# Side-chain changes in a minibinder against a PucR helix-turn-helix protein

The target was a PucR C-terminal helix-turn-helix domain-containing protein from Fusobacterium, possibly just one domain of it.

Target sequence: MDLELLFLNLKKNAIENFKNKVLENISEKDFEEFSNILSVYEEENGSVIHAAEKLFMHKNTLQYKLNKIKRLSGYDPRNLKDFTILSLAFKLKNLE

Starting design, an 84-residue minibinder: MSSAEEEFQVLLILAIGSNPDKFEELFSKMKKEFAEEMAKAKKEEEEEEEEEEEEEEEEEKIETAVQFAATRLLTKLLIALLLA

Folding the sequences together gives this model.
């Protein structure tokens, strides 16, 4: 096995492991909803008020959904380090 | 076994190590894009000063915008390297 093929296999396995660690308790239906929420939250630079307006919901409803993401994934979107993990996992899953 | 943070670290090492020349190319592009995002954030700060927003809220908004710009560009870089 040459070095390039080794890295391709290691990358493939690492991507799946990472996605599974974040997404394993998130249903396909919830994934679609959460993906939209995280995208808008990122666009609005973490402003719950502006993101909720863009999502056509009350800010309390958006906070509930962000708490649900935290509960199901273990990562809080309002924490920037956790958001980076969430964003990468969701973007990688969307590319399948 | 491992946490998503540990798996993220593995992805980072593999992304950079598997294609170091592409990493250098994309990292240079990322630095340019980040400078553009910083210029945009500064322009928006000047416009909001004209609209008389509280200074402390404005500084927090700019810091948050900078942090999310870095996150967007980092994930973009990592995805490009991982799928190369």
């Amino acid at each position: 096995m040459d070095l390039e093929l080794l890295f391709l296999n290691l990358k493939k396995n690492a991507i799946e492991n990472f996605k599974n660690k974040v997404l394993e308790n998130i249903s396909e239906k919830d994934f679609e909803e959460f993906s939209n929420i995280l995208s808008v939250y990122e666009e609005e630079n973490g402003s719950v008020i502006h993101a909720a307006e863009k999502l056509f919901m009350h800010k309390n409803t958006l906070q509930y959904k962000l708490n649900k993401i935290k509960r199901l994934s273990g990562y809080d979107p309002r924490n920037l380090k956790d958001f980076t993990i969430l964003s990468l996992a969701f973007k990688l899953k969307n590319l399948e | 076994m491992s946490s998503a943070e540990e798996e993220f670290q593995v992805l980072l090492i593999l992304a950079i190590g598997s294609n170091p020349d592409k990493f250098e190319e994309l990292f240079s592009k990322m630095k340019k894009e980040f400078a553009e995002e910083m210029a945009k954030a500064k322009k928006e700060e000047e416009e909001e000063e004209e609209e008389e927003e509280e200074e402390e809220e404005e500084e927090e908004k700019i810091e948050t915008a900078v942090q999310f710009a870095a996150t967007r560009l980092l994930t973009k870089l990592l995805i490009a390297l991982l799928l190369a």

The target's site was mostly helical. A nonpolar surface including Phe7, Ile15, Phe18, Leu80, Phe83 and Leu88 was interspersed with polar residues such as Lys11, Lys21, Glu42, Thr84, Ser87 and Lys91. The binder met it mainly through its first and third helices. All structures and binding outcomes here came from prediction, and none was measured.

## Trial 1: S2D, T64V and L82F

In the starting design, Ser2 made a backbone hydrogen bond to the target's Lys21. In the binder's third helix, Thr64 rested on target Asn45, and Leu82 on target Lys11 and Ile15. With S2D, T64V and L82F, predicted binding weakened.

Asp2 and Val64 only grazed their former partners. Phe82 kept target Ile15, reached Leu88 and Leu92, and made a backbone hydrogen bond to Lys11, but the binder's first helix lost some contacts, including Glu5's hydrogen bond to target Tyr75. The larger ring may have shifted that helix, although no change was isolated. The starting design remained the current lead.

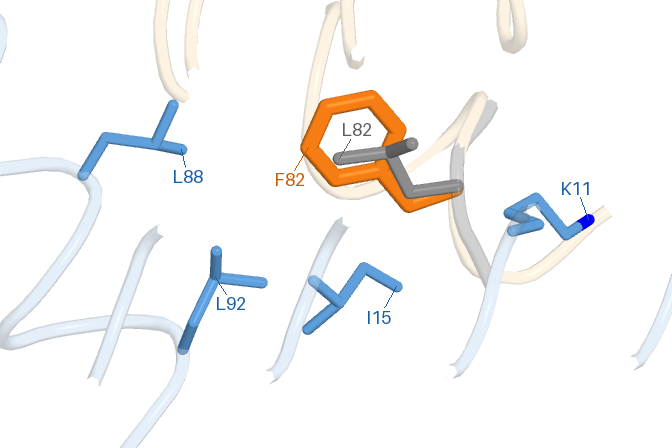
L82F is shown with the old side chain in gray, the new one in orange, and target Lys11, Ile15, Leu88 and Leu92 in blue. In every panel, a dashed line is a polar contact in that particular model; a bond that most other predictions lack is treated as absent in the text.

## Trial 2: L74F and T75R

In the binder's third helix, Leu74 lay at the edge of contact with target Thr84, while Thr75 touched target Leu88 and hydrogen-bonded to Lys91. The L74F and T75R variant gave a predicted gain in affinity.

Arg75 formed a salt bridge with target Glu42, hydrogen-bonded to Ser87 and lay against Ser87 and Leu88. Arginine suits such mixed surroundings, since its hydrocarbon stem can cover nonpolar surface while its charged tip reaches an acid. Phe74 had no consistent partner in this model, making Arg75 the likelier, though unproven, cause. Both were carried forward, despite binder Thr71 losing its contact with target Phe83 and its hydrogen bond to Thr84.

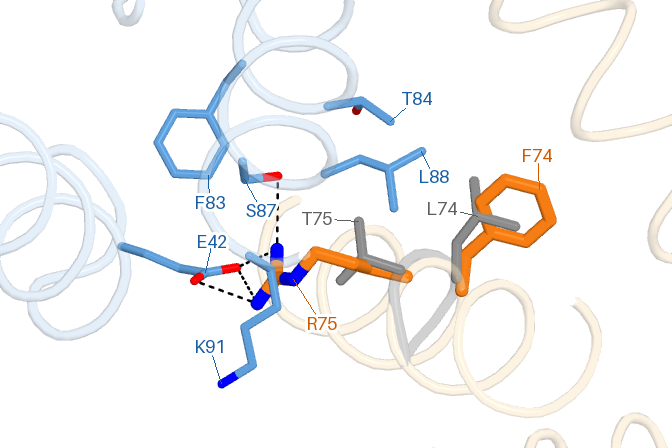
T75R and L74F are shown with target Glu42, Phe83, Thr84, Ser87, Leu88 and Lys91.

## Trial 3: S3E and Q67R

The binder's Ser3, in the first helix, brushed target Lys21 and Tyr75, and its Gln67, in the third, leaned on target Leu80. The predicted effect of S3E and Q67R on affinity was detrimental.

Glu3 gained a salt bridge with target Lys21, and Arg67 still touched Leu80, so the contacts did not explain the loss. Exposed salt bridges often contribute little, because water already satisfies both charges. Neither change was kept.

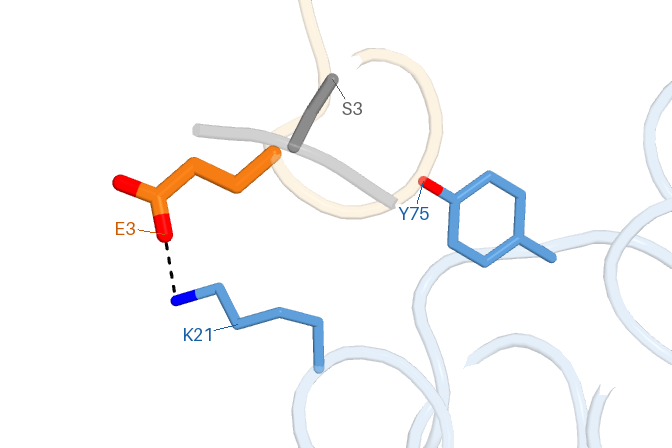
S3E is shown with target Lys21 and Tyr75.

## Trial 4: T71I

The binder's Thr71, in the third helix, sat against target Thr84, now without a hydrogen bond. Predicted affinity for the target improved after T71I.

Ile71 contacted target Leu80, Phe83 and Thr84, and binder Ile79 also reached target Leu95. Isoleucine retains threonine's branched shape but replaces the hydroxyl with a larger hydrocarbon group, which probably filled this nonpolar patch better. The gain belonged to this lone change, and it joined the current lead.

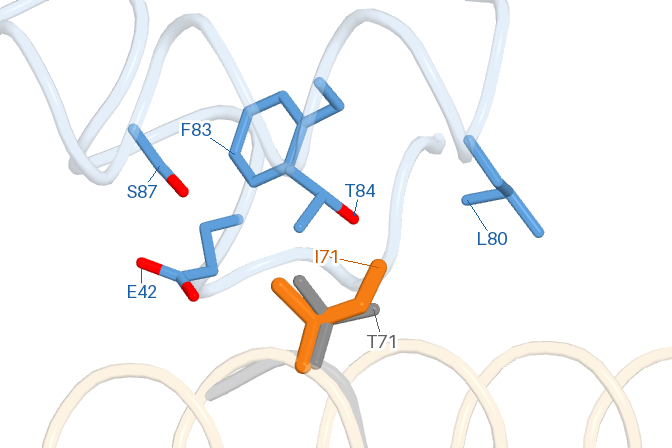
T71I is shown with target Glu42, Leu80, Phe83, Thr84 and Ser87.

## Trial 5: L14W and R75H

The binder's Leu14, in the first helix, covered target Phe7, Leu10 and Lys11. Its Arg75 paired with target Glu42, hydrogen-bonded to Ser87, and touched Leu88 and Lys91. With L14W and R75H, predicted binding weakened sharply.

His75 hydrogen-bonded to target Lys91 and the Thr84 backbone, but the Glu42 salt bridge was gone, as would be expected of a shorter, mostly neutral side chain. Trp14 traded target Phe7 for Ala14, and binder Leu81 lost its backbone hydrogen bond to target Lys11. Either change could have contributed, and both were dropped.

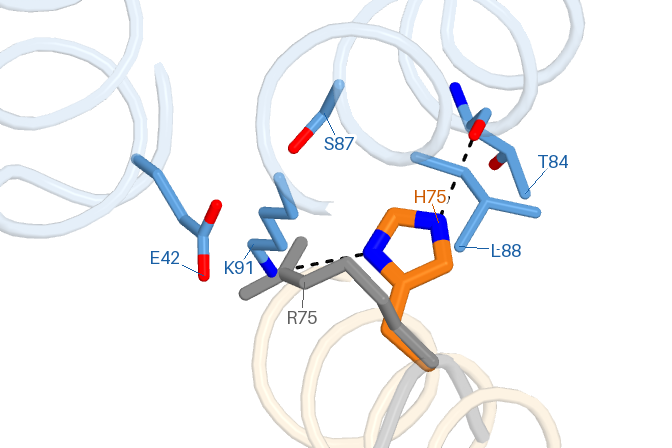
R75H is shown with target Glu42, Thr84, Ser87, Leu88 and Lys91.

## Trial 6: S2K

Ser2, in the binder's opening loop, held target Lys21 by a backbone hydrogen bond. The S2K variant was predicted to match the current lead in affinity.

Lys2 made the same bond. A backbone interaction can survive a new side chain, which probably explained the tolerance here, although it had disappeared in the variant containing Asp2. Ser2 stayed.

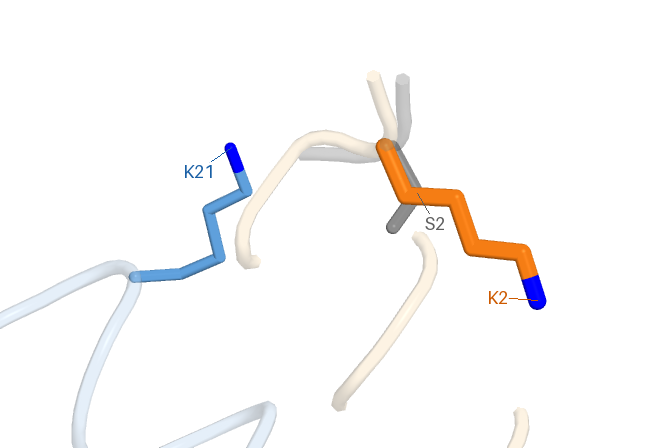
S2K is shown with target Lys21.

## Trial 7: F8L

The binder's Phe8, in the first helix, spanned target Phe18 and Leu88. The computed effect of F8L on affinity was detrimental.

Leu8 kept target Phe18 but lost Leu88, which binder Leu78 now touched. Binder Leu81 also lost its backbone hydrogen bond to target Lys11. In this design, the smaller side chain may have bridged the two nonpolar residues less reliably than the ring. Phe8 was retained.

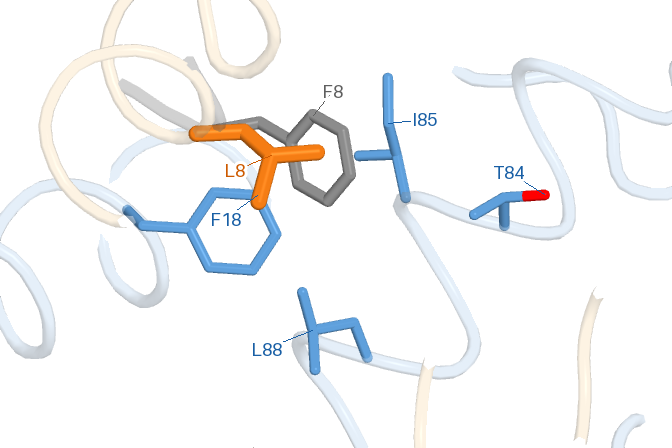
F8L is shown with target Phe18, Thr84, Ile85 and Leu88.

## Trial 8: E45Y, E53P and Q67N

The binder's Glu45, in the second helix, and Glu53, in a loop, had no lasting contact with the target, while Gln67 touched target Leu80. After E45Y, E53P and Q67N, modelled affinity improved.

Tyr45 and Pro53 also stayed off the target, and the shorter Asn67 still met Leu80. The contacts offered no explanation. Removing charges from a very acidic stretch, or stiffening a loop with proline, might have helped the binder's own fold, but no change could be credited alone. All three entered the current lead.

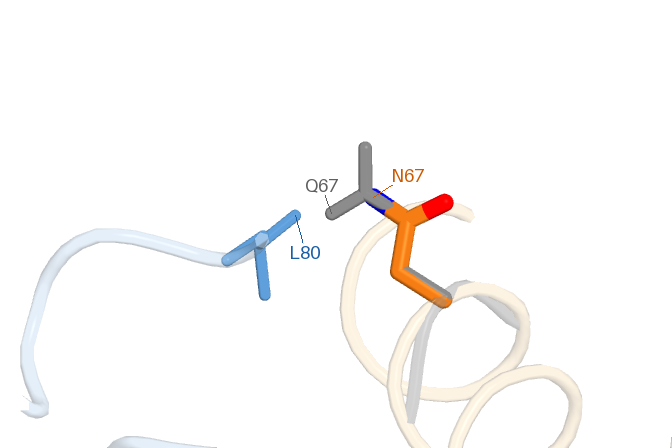
Q67N is shown with target Leu80.

## Trial 9: S3K and R75Y

The binder's Ser3 just reached target Lys21, while Arg75 held its salt bridge to target Glu42 and its hydrogen bond to Ser87. With S3K and R75Y, predicted binding became much weaker.

Lys3 remained peripheral. The binder's new Tyr75 lay on target Thr84, Ser87, Leu88 and Lys91 and hydrogen-bonded to the backbone of Phe83 and Thr84, but could not pair with Glu42 by charge. Binder Ile71 also lost target Phe83. Like the histidine result, this suggested that a ring with hydrogen bonds was a poor substitute for arginine, though each came with a second change. The variant was set aside.

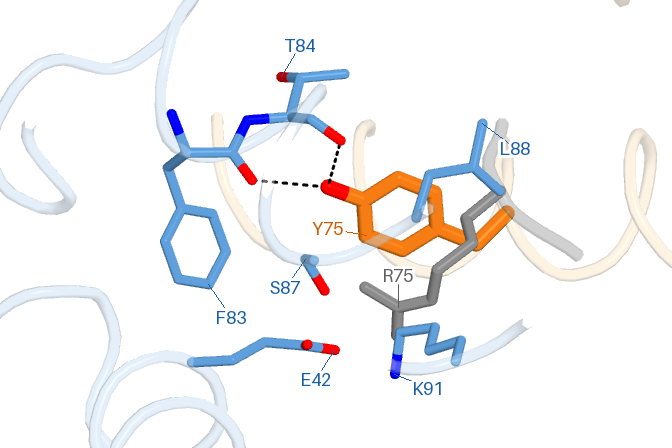
R75Y is shown with target Glu42, Phe83, Thr84, Ser87, Leu88 and Lys91.

## Trial 10: F8L

F8L was tried again on the updated lead, where binder Phe8 still touched target Phe18 and Leu88. This time the variant showed predicted parity in affinity.

Leu8 now reached both partners. Binder Leu81 again lost its bond to target Lys11, so that loss alone was unlikely to explain the earlier result. Leucine seemed adequate when it spanned Phe18 and Leu88, but it offered no advantage, and Phe8 stayed.

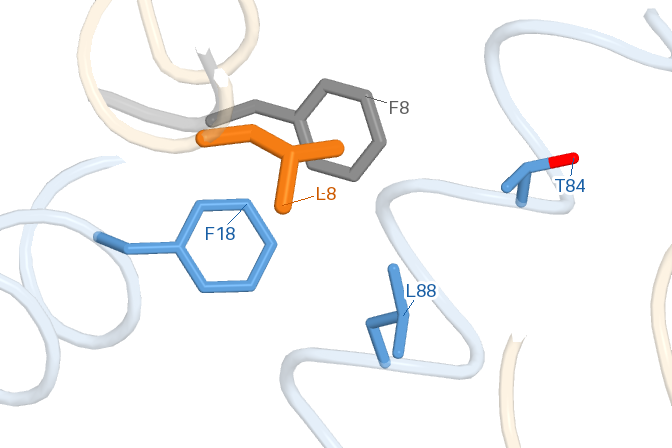
F8L is shown with target Phe18, Thr84 and Leu88.

## Trial 11: E5P and S18T

In the binder's first helix, Glu5 hydrogen-bonded to target Tyr75 and touched Ile85, close to the like charge of Asp82. Binder Ser18 touched target Phe7. No effect on affinity was expected from the model of E5P and S18T.

Pro5 lay against target Lys21, Tyr75 and Ile85, and Thr18 kept Phe7. Proline is often tolerated near the start of a helix, and relief of charge repulsion may have offset the lost hydrogen bond. Neither change was adopted.

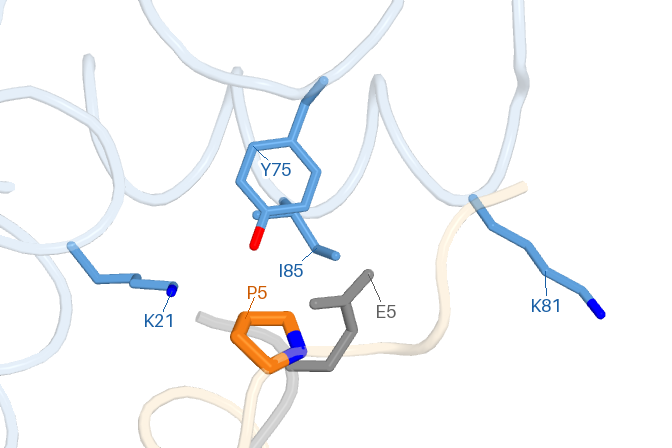
E5P is shown with target Lys21, Tyr75, Lys81 and Ile85.

## Trial 12: I62E

Ile62, early in the binder's third helix, had no stable target partner. Predicted affinity was essentially unchanged after I62E.

Glu62 found no partner either, so the new charge probably lay too far from the site to matter. The current lead kept Ile62.

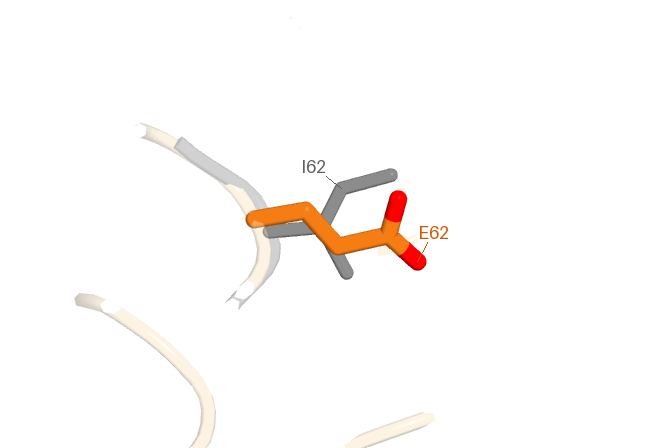
I62E is shown, with no target residue near enough to draw.

## Trial 13: E59A

Glu59, in the same binder helix, also stood clear of the target. With E59A, predicted binding held steady.

Ala59 made no regular contact, and removing this outlying charge apparently mattered little. The change was not carried forward.

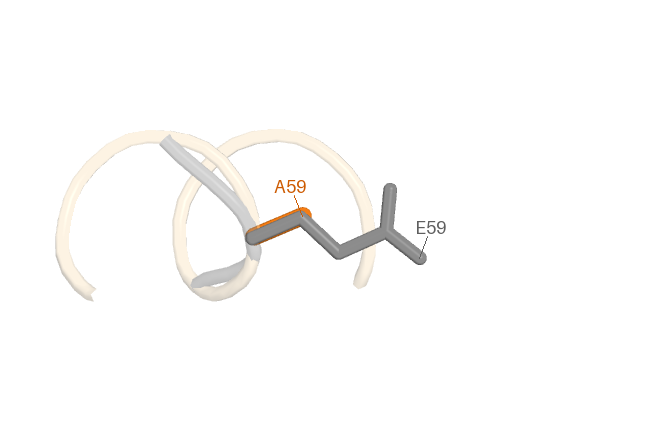
E59A is shown, with no target residue within drawing range.

## Trial 14: F8H, L11G and F74K

The binder's Phe8 touched target Phe18 and Leu88, and its Leu11, a helical turn away, covered target Ala14, Ile15 and Phe18. Binder Phe74 now rested on target Thr84. The F8H, L11G and F74K variant gave a large predicted loss of affinity.

The binder could not be placed reliably, so no new contacts could be assigned. Histidine is more polar than phenylalanine, glycine leaves a gap and destabilizes helices, and lysine adds charge. Together they probably undermined the nonpolar center of the interface, in unknown shares. None was kept.

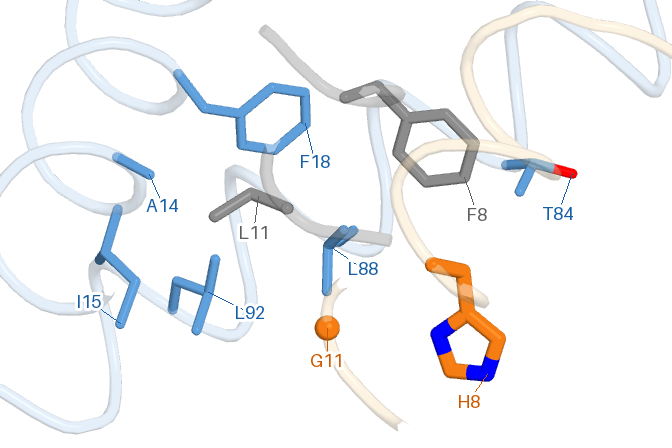
L11G and F8H are shown, with the variant laid onto the earlier design's pose, beside target Ala14, Ile15, Phe18, Thr84, Leu88 and Leu92.

## Trial 15: L14F and A84Y

The binder's Leu14 lay on target Phe7, Leu10 and Lys11, and its terminal Ala84 made a backbone hydrogen bond to that lysine. The predicted effect of L14F and A84Y on affinity was unfavorable.

Phe14 kept these partners and added target Ala14. However, binder residues 81 and 84 both lost their backbone bonds to target Lys11, while binder Leu82 gained one. Extra bulk may have disturbed the binder's tail, and the Trp14 variant had also lost the Leu81 bond, but neither ring was tested alone. The current lead stood.

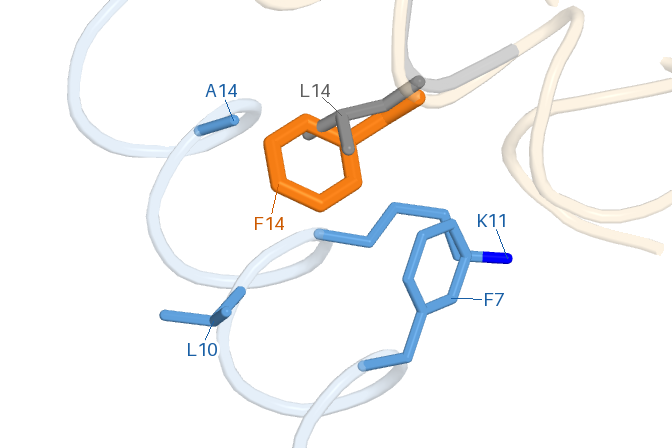
L14F is shown with target Phe7, Leu10, Lys11 and Ala14.

## Trial 16: E7L

Glu7, in the binder's first helix, touched target Asn17 and Phe18. After E7L, computed affinity stayed about the same.

Leu7 kept both and added target Lys21. This partly polar rim probably offered little reward for a more hydrophobic side chain. Glu7 remained.

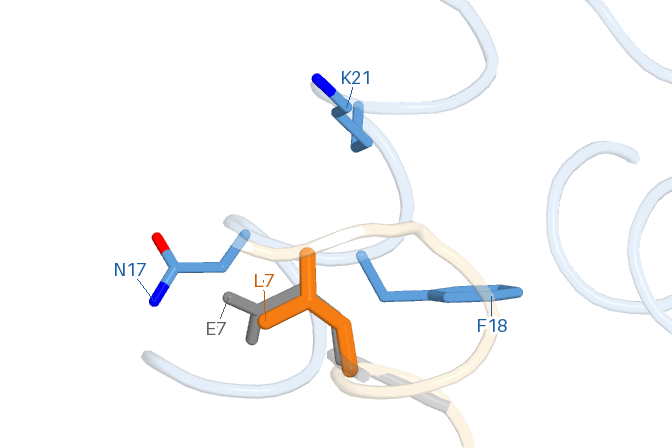
E7L is shown with target Asn17, Phe18 and Lys21.

## Trial 17: E7L, E49K and A70G

The binder's Glu7 again began against target Asn17 and Phe18, while its Glu49, in a loop, and Ala70, in the third helix, had no persistent target contacts. With E7L, E49K and A70G, predicted binding held level.

Leu7 again added target Lys21, and Lys49 and Gly70 stayed out of contact. Binder Thr64 lost target Asn45 at no evident cost, suggesting a minor contact. These changes were not retained.

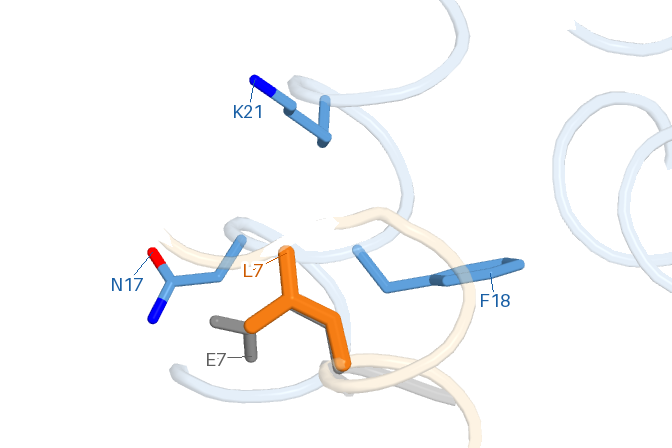
E7L, in this combined variant, is shown with target Asn17, Phe18 and Lys21.

## The final design

The best design was the one reached in trial 8, carrying E45Y, E53P, Q67N, T71I, L74F and T75R. It was predicted to bind far better than the starting design, with a confidently modelled interface.

Final sequence: MSSAEEEFQVLLILAIGSNPDKFEELFSKMKKEFAEEMAKAKKEYEEEEEEEPEEEEEEEKIETAVNFAAIRLFRKLLIALLLA

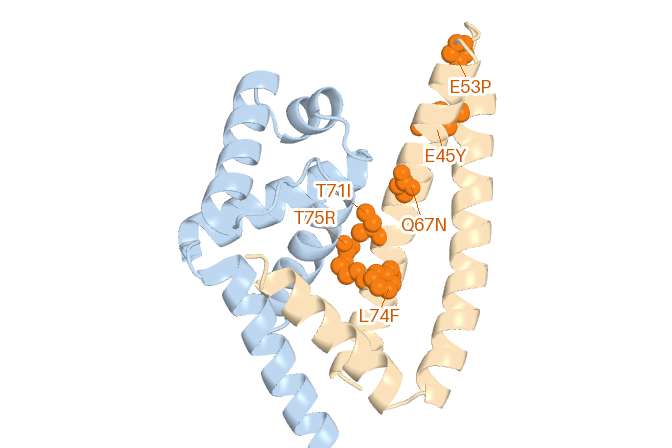
The final complex is shown with the target in pale blue, the binder in pale orange, and side chains that differ from the start as orange spheres.

## What this target wants from a binder

The predictions favored two helices presenting nonpolar side chains, with a well-placed positive charge among them. On the binder's first helix, Phe8 and Leu11 covered the target surface around Ile15, Phe18 and Leu88, and Leu14 covered Phe7 and Leu10. On the third, Phe68 and Ile71 met target Leu80 and Phe83, Phe74 met Thr84, and Ile79 met Leu88 and Leu95. Isoleucine over threonine at binder position 71 was the best isolated preference. Arginine appeared to suit position 75, where it could reach both Glu42 and Ser87 on the target. Backbone hydrogen bonds from the binder's tail to target Lys11 completed the interface.

The predictions disfavored variants that replaced binder Arg75 with a ring, stripped nonpolar bulk from positions 8, 11 and 74 together, or placed larger aromatics at 14, 82 or 84, although all of these involved combined changes. Binder positions 7, 59 and 62 tolerated the substitutions tried, and added contacts with target Lys21 at the rim brought no predicted gain.